# Residue replacements in an antibody Fv designed against a ferredoxin

The target was a ferredoxin from unclassified Bacteroidota, possibly a single domain of it.

Target sequence: MVRIIFQRAKCIGCGSCVEVAPDRWKMNNLDGKSILIDAKGKKGFFTIELTDDEYQENKEAESICPMHIIRVEKY

Starting Fv, numbered sequentially along each chain (heavy, H:; light, L:; target residues carry no prefix): VH: EVQLVESGGGLVRPGRSLRLSCTVSGFTASYSVISWVRQAPGKGLEWISFITNKRRGLTKEYAASVKGRFTISRDDSKNIAYLQMNSLKTEDTAVYYCTRGGGNLGSGGSRHFMYVWGQGTTVTVSS VL: DIQMTQSPSSLSASVGDRVTITCRTSQDVSNYLAWYQQKPGKAPKLLIFDAEILFTGVPSRFSGSGSGTVFTLTISSLQPEDFAAYYCQQYYSDTGTFGQGTRLEIK

The predicted pose of the binder on its target:
């Protein structure tokens, strides 16, 4: 199982995560920040739990994020 | 790590042309809004131009001081942006910075701030 | 064009001081305001975006506040490396105007 945690309020809007993981990330044109697709939001943090199939590309999104606000964990 | 490296600056006479290049490394340029910002000697920062990415329509804008003389373009296959500067004037003398935009508000991404900056390239326009 | 006015234009301070720089805009720019630091001979660096969000790697002694037409940058305890020029920039409009700058000097 894979958990992704995203602190959206601090997103700089670069689009890097969308480029490397387009199946899980998209841009919101209204505020210029990314969206973690299907994530549940609470107090500015967005979380989703997935099977291992998406681990590698989202781990790349974690590493390329200039704000370091994406965390990808196996559990 | 994303880096921007400008090149093509130099000394030119008024009325001549230069083309500046901005080479993007450590990330593909295809999602980037690229801007040029200049700084005349001893002066503040002046925004010059931006170009949005292909997905946002490759929209361009120019500051009034350069509109009609400067043309911004990009070649995403080479990760390069360009600033073609024609009919140069002495007041165009400055350090020119290439930047990558953040925020990117609106459908065009035209409203942005600059979170990655190149080292700058110097253009001197003098008789 | 949205006019951007920084105050003061220059400031002398000692290491350890609390410093506040103000940026005033000619119209409401919501929270679409960024702050930059520039050291002599170097490119500017982003400090703060969306009025108050610290860019990665920026020390926590820097903070931003404000919305609408008045914004502040605060350095809570000045360090030797903080002596630089500071610029605000609005990105509410397409032209992305910068303030005229504030030079922070050692006393």
């Amino acid at each position: 199982m894979v958990r992704i945690i995203f602190q959206r309020a601090k997103c700089i809007g670069c689009g890097s995560c969308v480029e490397v993981a387009p199946d899980r990330w998209k841009m919101n044109n209204l505020d210029g920040k990314s969206i973690l697709i299907d994530a549940k939001g609470k107090k500015g943090f967005f979380t989703i739990e997935l099977t291992d199939d998406e681990y590698q590309e989202n781990k790349e999104a974690e590493s390329i994020c200039p704000m370091h606000i994406i965390r990808v964990e196996k559990y | 790590e994303v880096q921007l490296v400008e090149s093509g600056g130099g000394l030119v006479r008024p009325g001549r042309s230069l083309r500046l290049s901005c080479t993007v490394s450590g990330f593909t340029a295809s999602y980037s809004v690229i801007s040029w910002v200049r700084q005349a000697p001893g002066k503040g920062l002046e925004w010059i131009s931006f170009i949005t990415n292909k997905r946002r329509g490759l929209t361009k804008e120019y500051a009034a001081s350069v509109k009609g003389r400067f043309t911004i373009s990009r070649d995403d296959s080479k990760n390069i942006a360009y600033l073609q500067m024609n009919s140069l004037k002495t007041e165009d003398t400055a350090v020119y910075y290439c930047t990558r935009g953040g925020g990117n508000l609106g459908s065009g991404g035209s409203r942005h701030f600059m979170y990655v900056w190149g080292q700058g390239t110097t253009v001197t326009v003098s008789s | 064009d949205i006019q951007m006015t920084q105050s003061p234009s220059s400031l002398s301070a000692s290491v350890g001081d609390r410093v506040t720089i103000t940026c005033r805009t000619s119209q409401d720019v919501s929270n679409y305001l960024a702050w930059y630091q520039q050291k002599p001979g170097k490119a500017p660096k982003l400090l703060i975006f969306d009025a108050e969000i610290l860019f990665t790697g920026v020390p926590s002694r820097f903070s931003g506040s404000g919305s609408g037409t008045v914004f502040t940058l605060t350095i809570s305890s000045l360090q030797p490396e903080d002596f630089a020029a500071y610029y605000c920039q609005q990105y509410y409009s397409d032209t992305g105007t910068f303030g005229q700058g504030t030079r922070l000097e050692i006393k």

All structures and effects on binding were computed rather than measured.

## CDR-H3 and the adjoining light chain

The first step combined H:G103R and H:Y115D in CDR-H3, and the binder was predicted to grip the target far more loosely than the starting design did. H:Gly103 had formed a backbone-to-backbone hydrogen bond with Ile12, and H:Tyr115 had lain against Ile12, Cys14 and Pro66. The variant could not be placed reliably. Exchanging a ring for a charge on this nonpolar patch was a plausible cause, although the step did not separate the replacements.

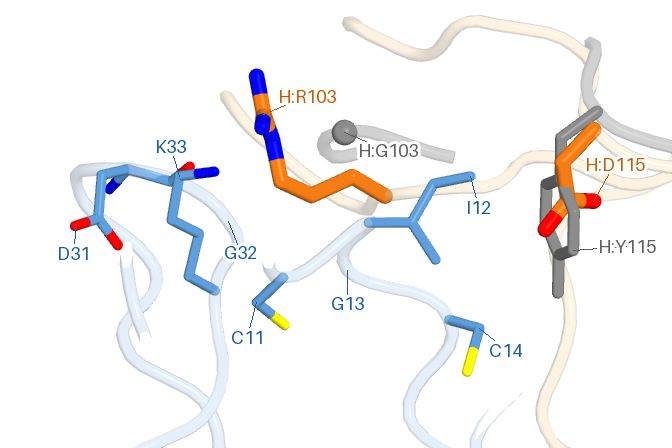
H:G103R and H:Y115D are laid onto the earlier pose near Ile12, Gly13 and Cys14, with old side chains in gray, new ones in orange and target residues in blue. Only one of the repeated predictions is pictured each time, with dashes for its possible hydrogen bonds; the text goes by what most predictions agree on, which may be fewer bonds.

With the running best as the baseline, H:N104D plus H:L105N left predicted affinity essentially unchanged. H:Asn104 had hydrogen-bonded to the Gly13 backbone, and H:Leu105 had rested on Asp31. The new aspartate only grazed Gly13, and the asparagine only brushed Asn29, Asp31 and Gly32, suggesting that this part of CDR-H3 contributed little. The starting design was retained.

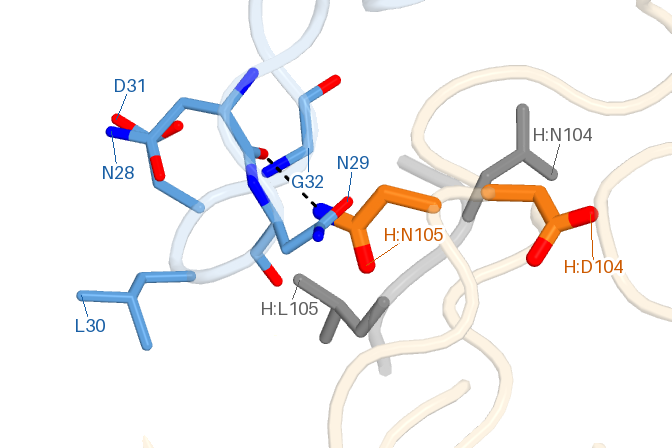
H:N104D and H:L105N are shown near Asn29, Asp31 and Gly32, with the old binder laid onto the new pose.

The variant carrying H:G103R and H:N104L was expected to bind about as well as the running best, and it was not kept. H:Arg103 preserved the backbone bond to Ile12, added a hydrogen bond to the Asp31 backbone and lay along Gly32 and Lys33, close to the like charge of that lysine. H:Leu104 gave up the Gly13 bond, while H:Arg56 and H:Gly106 lost their bonds to Asn29. Gains and losses may have cancelled. Because arginine was tolerated here, H:Y115D became the likelier liability in the first step.

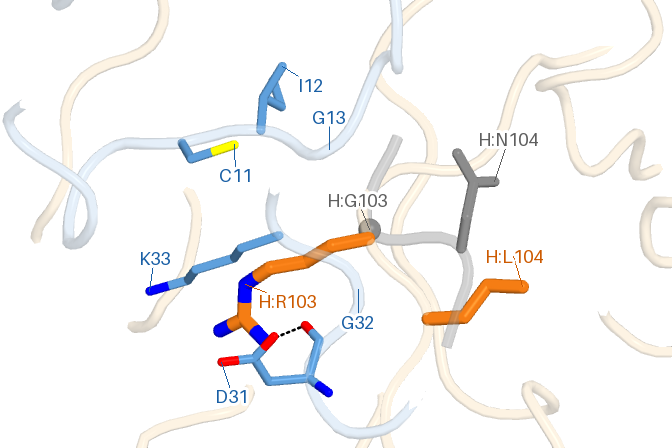
H:G103R and H:N104L are shown with Ile12, Asp31, Gly32 and Lys33.

When L:D50N was assessed, the variant was predicted to bind less strongly than the running best. L:Asp50 in CDR-L2 had formed a salt bridge with Lys33, and no dependable pose emerged without it. Asparagine has nearly the same shape but no charge, so the ion pair probably mattered.

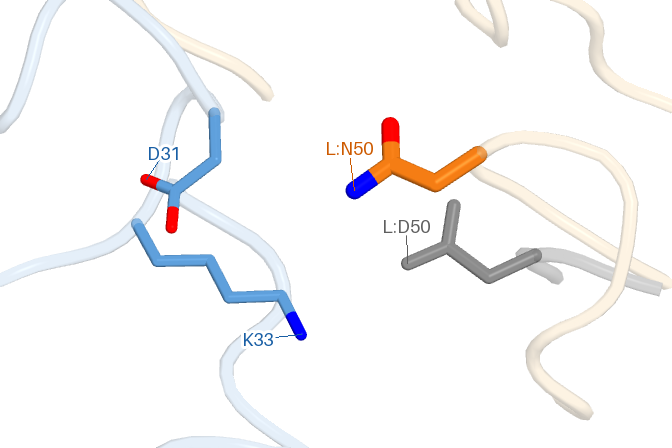
L:D50N is shown with Asp31 and Lys33.

Once H:G103D was made, the modelled grip became far looser than that of the running best. The glycine had bonded to Ile12 through its backbone, whereas the aspartate variant had no trustworthy placement. Arginine had fitted at this position, so the mere presence of a side chain was an unlikely explanation. A short, negatively charged group may have been poorly suited to the nearby backbone carbonyls and Asp31.

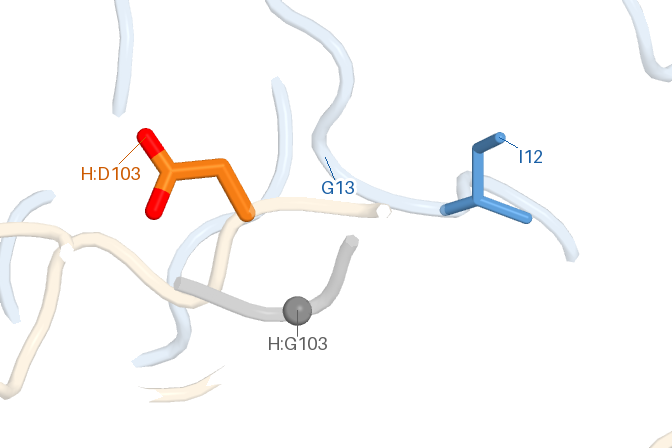
H:G103D is shown with Ile12 and Gly13.

Relative to the running best, H:Y115V sharply lowered predicted affinity and left the binding mode uncertain. Valine is hydrophobic, but it was probably too small to span Ile12, Cys14 and Pro66 as the tyrosine had. Together with the aspartate variant, this pointed to a need for a broad ring.

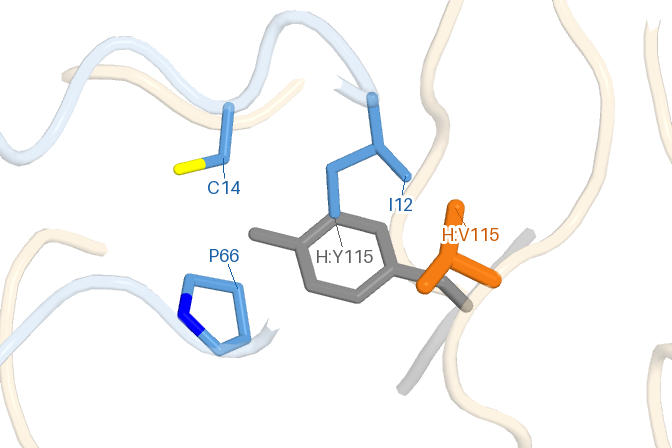
H:Y115V is shown with Ile12, Cys14 and Pro66.

The variant combining H:L105D and L:F49W was predicted to bind far less avidly than the running best. H:Leu105 had touched Asp31, and the framework residue L:Phe49 had nestled against Cys11, Ile12 and Met67. No reliable complex was obtained. The aspartate may have repelled Asp31, or the larger indole may have crowded a snug site; neither replacement was tested alone.

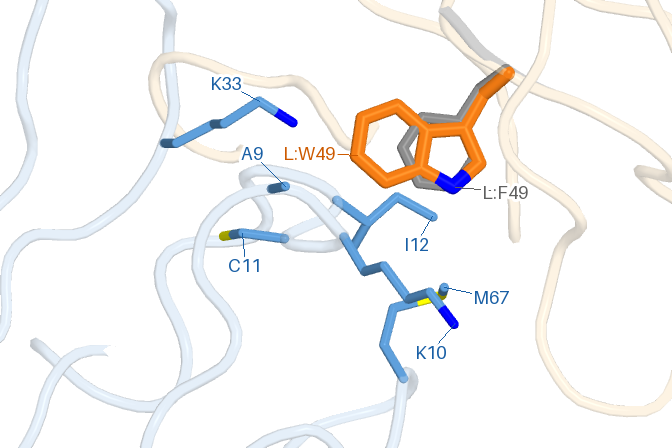
L:F49W is laid onto the earlier pose beside Cys11, Ile12 and Met67.

In the assessment of L:F55K, computed binding was much weaker than for the running best. L:Phe55 in CDR-L2 had covered Ile12 and Met67, and the lysine variant did not settle into a clear pose. A flexible, charged side chain was presumably a poor substitute for a ring against these hydrophobic residues.

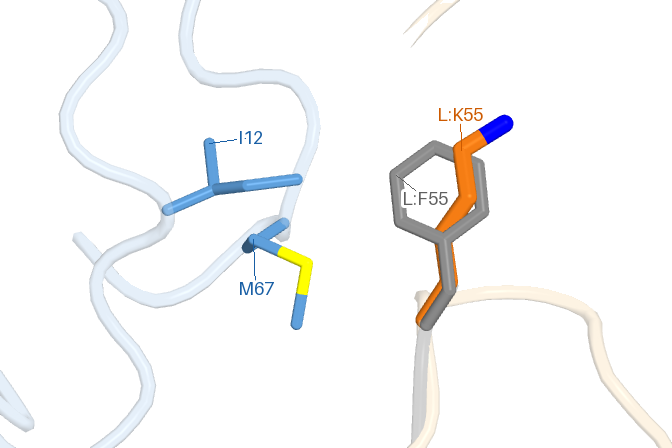
L:F55K is laid onto the earlier pose beside Ile12 and Met67.

## CDR-H1

With H:Y31F, the binder was expected to hold the target about as tightly as the running best, which stayed in place. H:Tyr31 had leaned on Gly15, Val18 and Glu19. Phenylalanine, lacking only the hydroxyl, made no persistent contact, and H:Gly106 lost its backbone bond to Asn29. These interactions appeared dispensable in this design.

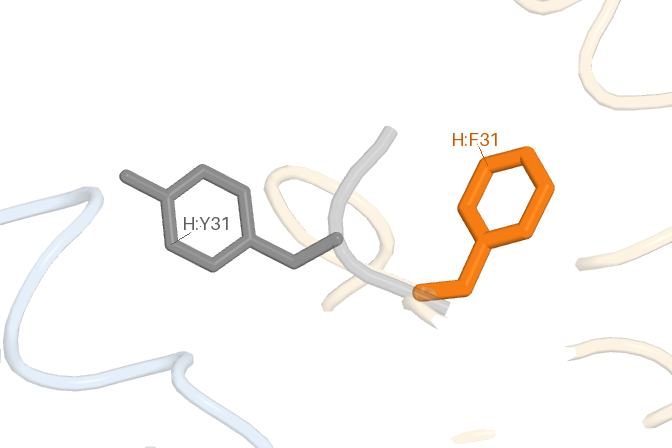
H:Y31F is shown with the old binder laid onto the new pose, and no target residue is close enough to be drawn.

## Around Ile12 and Met67

Against the same baseline, H:G102E with L:F55V greatly reduced predicted affinity. H:Gly102 in CDR-H3 had only skimmed Ile12, while L:Phe55 had covered Ile12 and Met67. The variant's position could not be established. Loss of the ring was consistent with the lysine result, although a glutamate close to the target backbone could also have contributed.

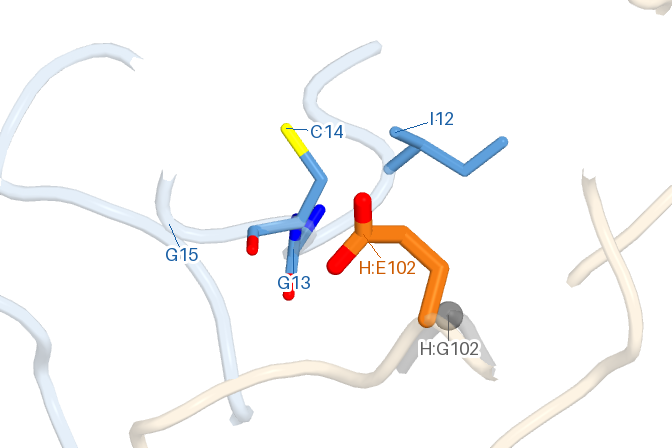
H:G102E is laid onto the earlier pose beside Ile12, Gly13, Cys14 and Gly15.

The L:T56F variant was predicted to bind more avidly than the running best, and it took that place. L:Thr56 in CDR-L2 had contacted Pro66 and Met67, whereas phenylalanine lay against Met67 and His68. The ring probably extended the nonpolar contact along this loop, enough to outweigh the loss of the hydrogen bond between H:Arg56 and Asn29.

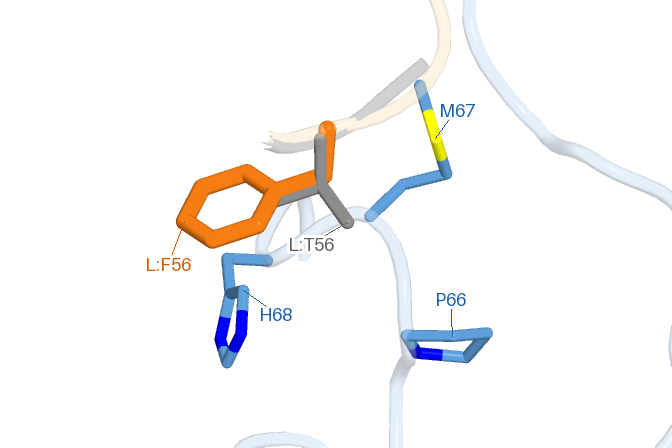
L:T56F is shown with Pro66, Met67 and His68.

When H:G102S was assessed on this new background, predicted binding was about as strong as before, and the replacement was not adopted. Where glycine had scarcely reached Ile12, serine hydrogen-bonded to the backbone of Ile12, Gly13 and Cys14. However, H:Asn104 lost its bond to Gly13, H:Leu105 left Asp31, and H:Gly106 lost its bond to Asn29. The loop seemed to have traded one set of contacts for another.

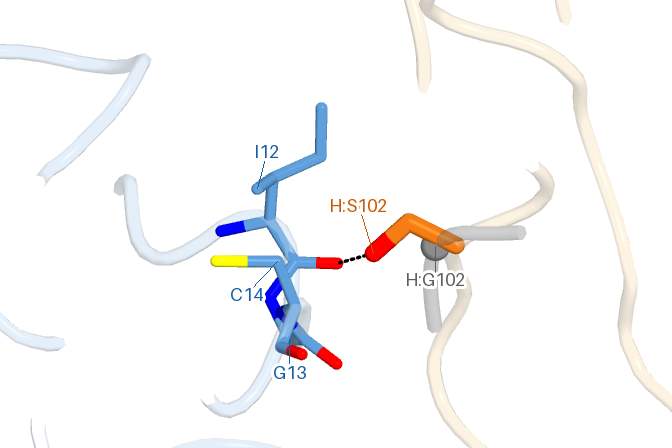
H:G102S is shown with Ile12, Gly13 and Cys14.

Once H:L105M and H:F113I were made in CDR-H3, the binder was predicted to grip more tightly than the running best, and both were carried forward. Methionine made no lasting contact where leucine had met Asp31, and isoleucine sat against Ile12 as phenylalanine had. The backbone bonds from H:Gly103 to Ile12 and from H:Gly106 to Asn29 disappeared. These contacts did not explain the gain, and neither replacement could be credited alone.

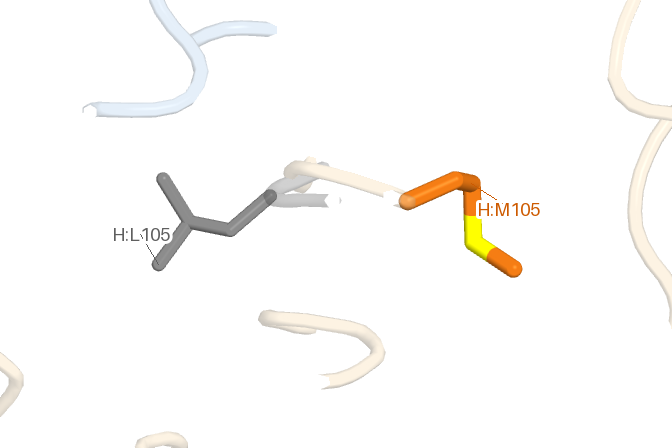
H:L105M is shown with the old binder laid onto the new pose, and no target residue is close enough to be drawn.

Compared with that design, H:R100Q plus H:G102S raised predicted affinity and gave a new running best. H:Arg100, which had originally bonded to the Cys14 backbone, had by then shifted to Ser16; glutamine had no stable contact. H:Ser102 rested on Gly13, where glycine had only brushed Gly13 and Cys14. Serine alone had been neutral on an earlier background, so the gain could have come from the glutamine, the combination or the altered loop.

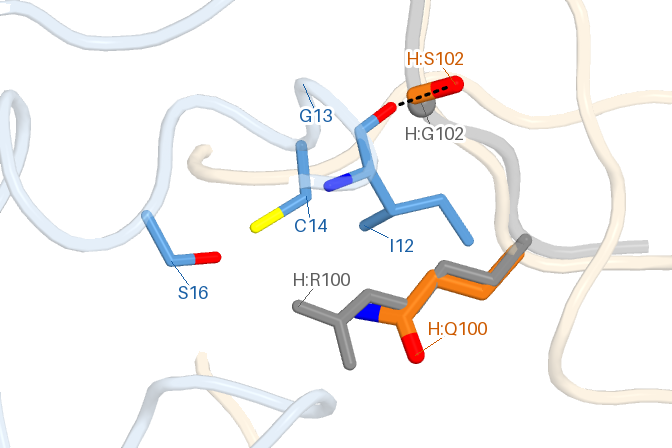
H:R100Q and H:G102S are shown with Ile12, Gly13, Cys14 and Ser16.

## CDR-H2 and the Glu19 helix

The H:R55Y variant was expected to bind less avidly than the running best and was set aside. H:Arg55 in CDR-H2 had come to lie against Val18 and Glu19, forming a salt bridge with the glutamate, whereas tyrosine made no sustained contact. H:Asn53 also lost its hydrogen bond to Glu19, and H:Tyr31 moved from Val20 and Ile64 to Gly15. New contacts from H:Phe27 to Val20 and from H:Ser30 to Glu19 apparently did not compensate for the lost ion pair and its neighbours.

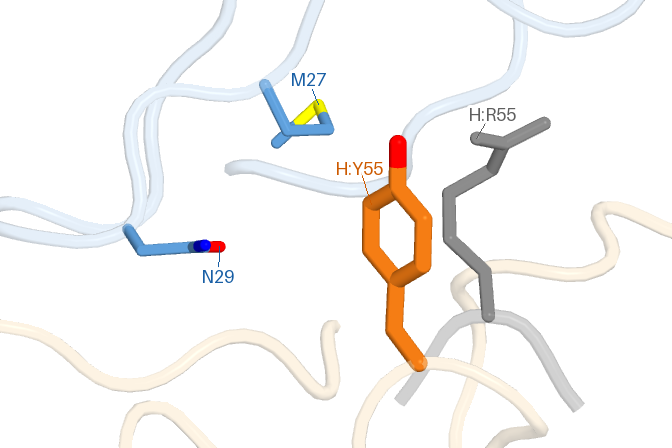
H:R55Y is shown near Met27 and Asn29, with the old binder laid onto the new pose.

## CDR-L2

When L:I53Q and L:F56L were assessed together, computed binding was weaker than for the running best, and neither was kept. L:Ile53 had lain along Lys10, but glutamine only grazed Ala9 and Lys10. L:Leu56 still reached Met67 and His68, as phenylalanine had. Poorer packing on the lysine's aliphatic chain, loss of the ring, or both could have been responsible.

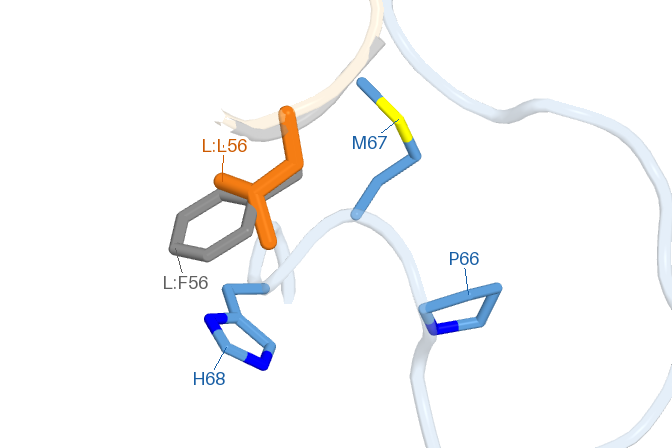
L:F56L is shown with Pro66, Met67 and His68.

## The resulting design and the target's preferences

The best design overall carried L:T56F, H:L105M, H:F113I, H:R100Q and H:G102S. It was predicted to bind far more strongly than the starting Fv, and its interface was modelled with confidence.

Final sequence: VH: EVQLVESGGGLVRPGRSLRLSCTVSGFTASYSVISWVRQAPGKGLEWISFITNKRRGLTKEYAASVKGRFTISRDDSKNIAYLQMNSLKTEDTAVYYCTQGSGNMGSGGSRHIMYVWGQGTTVTVSS VL: DIQMTQSPSSLSASVGDRVTITCRTSQDVSNYLAWYQQKPGKAPKLLIFDAEILFFGVPSRFSGSGSGTVFTLTISSLQPEDFAAYYCQQYYSDTGTFGQGTRLEIK

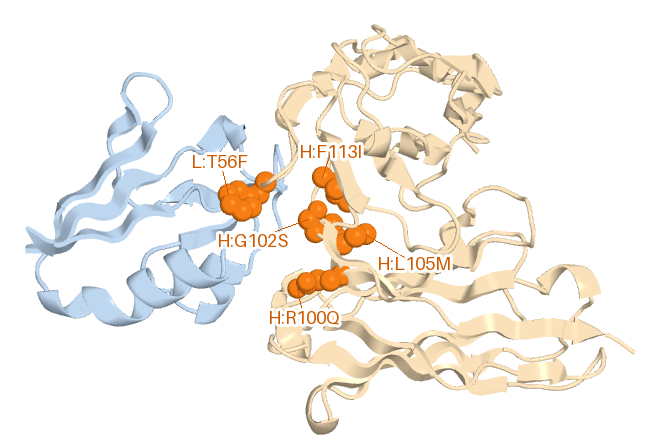
The whole final complex is shown with the target in pale blue, the binder in pale orange and the side chains that differ from the start as orange spheres.

The predictions favored hydrophobic coverage of the patch formed by Ile12, Cys14, Pro66 and Met67. Aromatic side chains suited H:115 and L:55, and phenylalanine at L:56 extended the contact to His68. Phenylalanine at L:49 and isoleucines at H:113 and L:53 completed this surface out to Lys10, although those positions were varied only in pairs.

Around the patch, the models favored complementary charges: aspartate at L:50 for Lys33, and arginine at H:55 for Glu19, supported by H:Asn53. In the final complex, H:Phe27 and H:Tyr31 also covered Ile64, while H:Arg56 and H:Arg111 bonded to the backbone of the Ile12 to Cys14 loop. Positions H:104 and H:105 tolerated several side chains, and the best design combined glutamine at H:100 with serine at H:102.

The predictions argued against shrinking or charging the rings at H:115 and L:55, removing either salt bridge, or placing aspartate at H:103. Glutamate at H:102, aspartate at H:105 and tryptophan at L:49 remained suspect, having appeared only in disfavored pairs. Extra hydrogen bonds from CDR-H3 brought no predicted benefit when they displaced other contacts.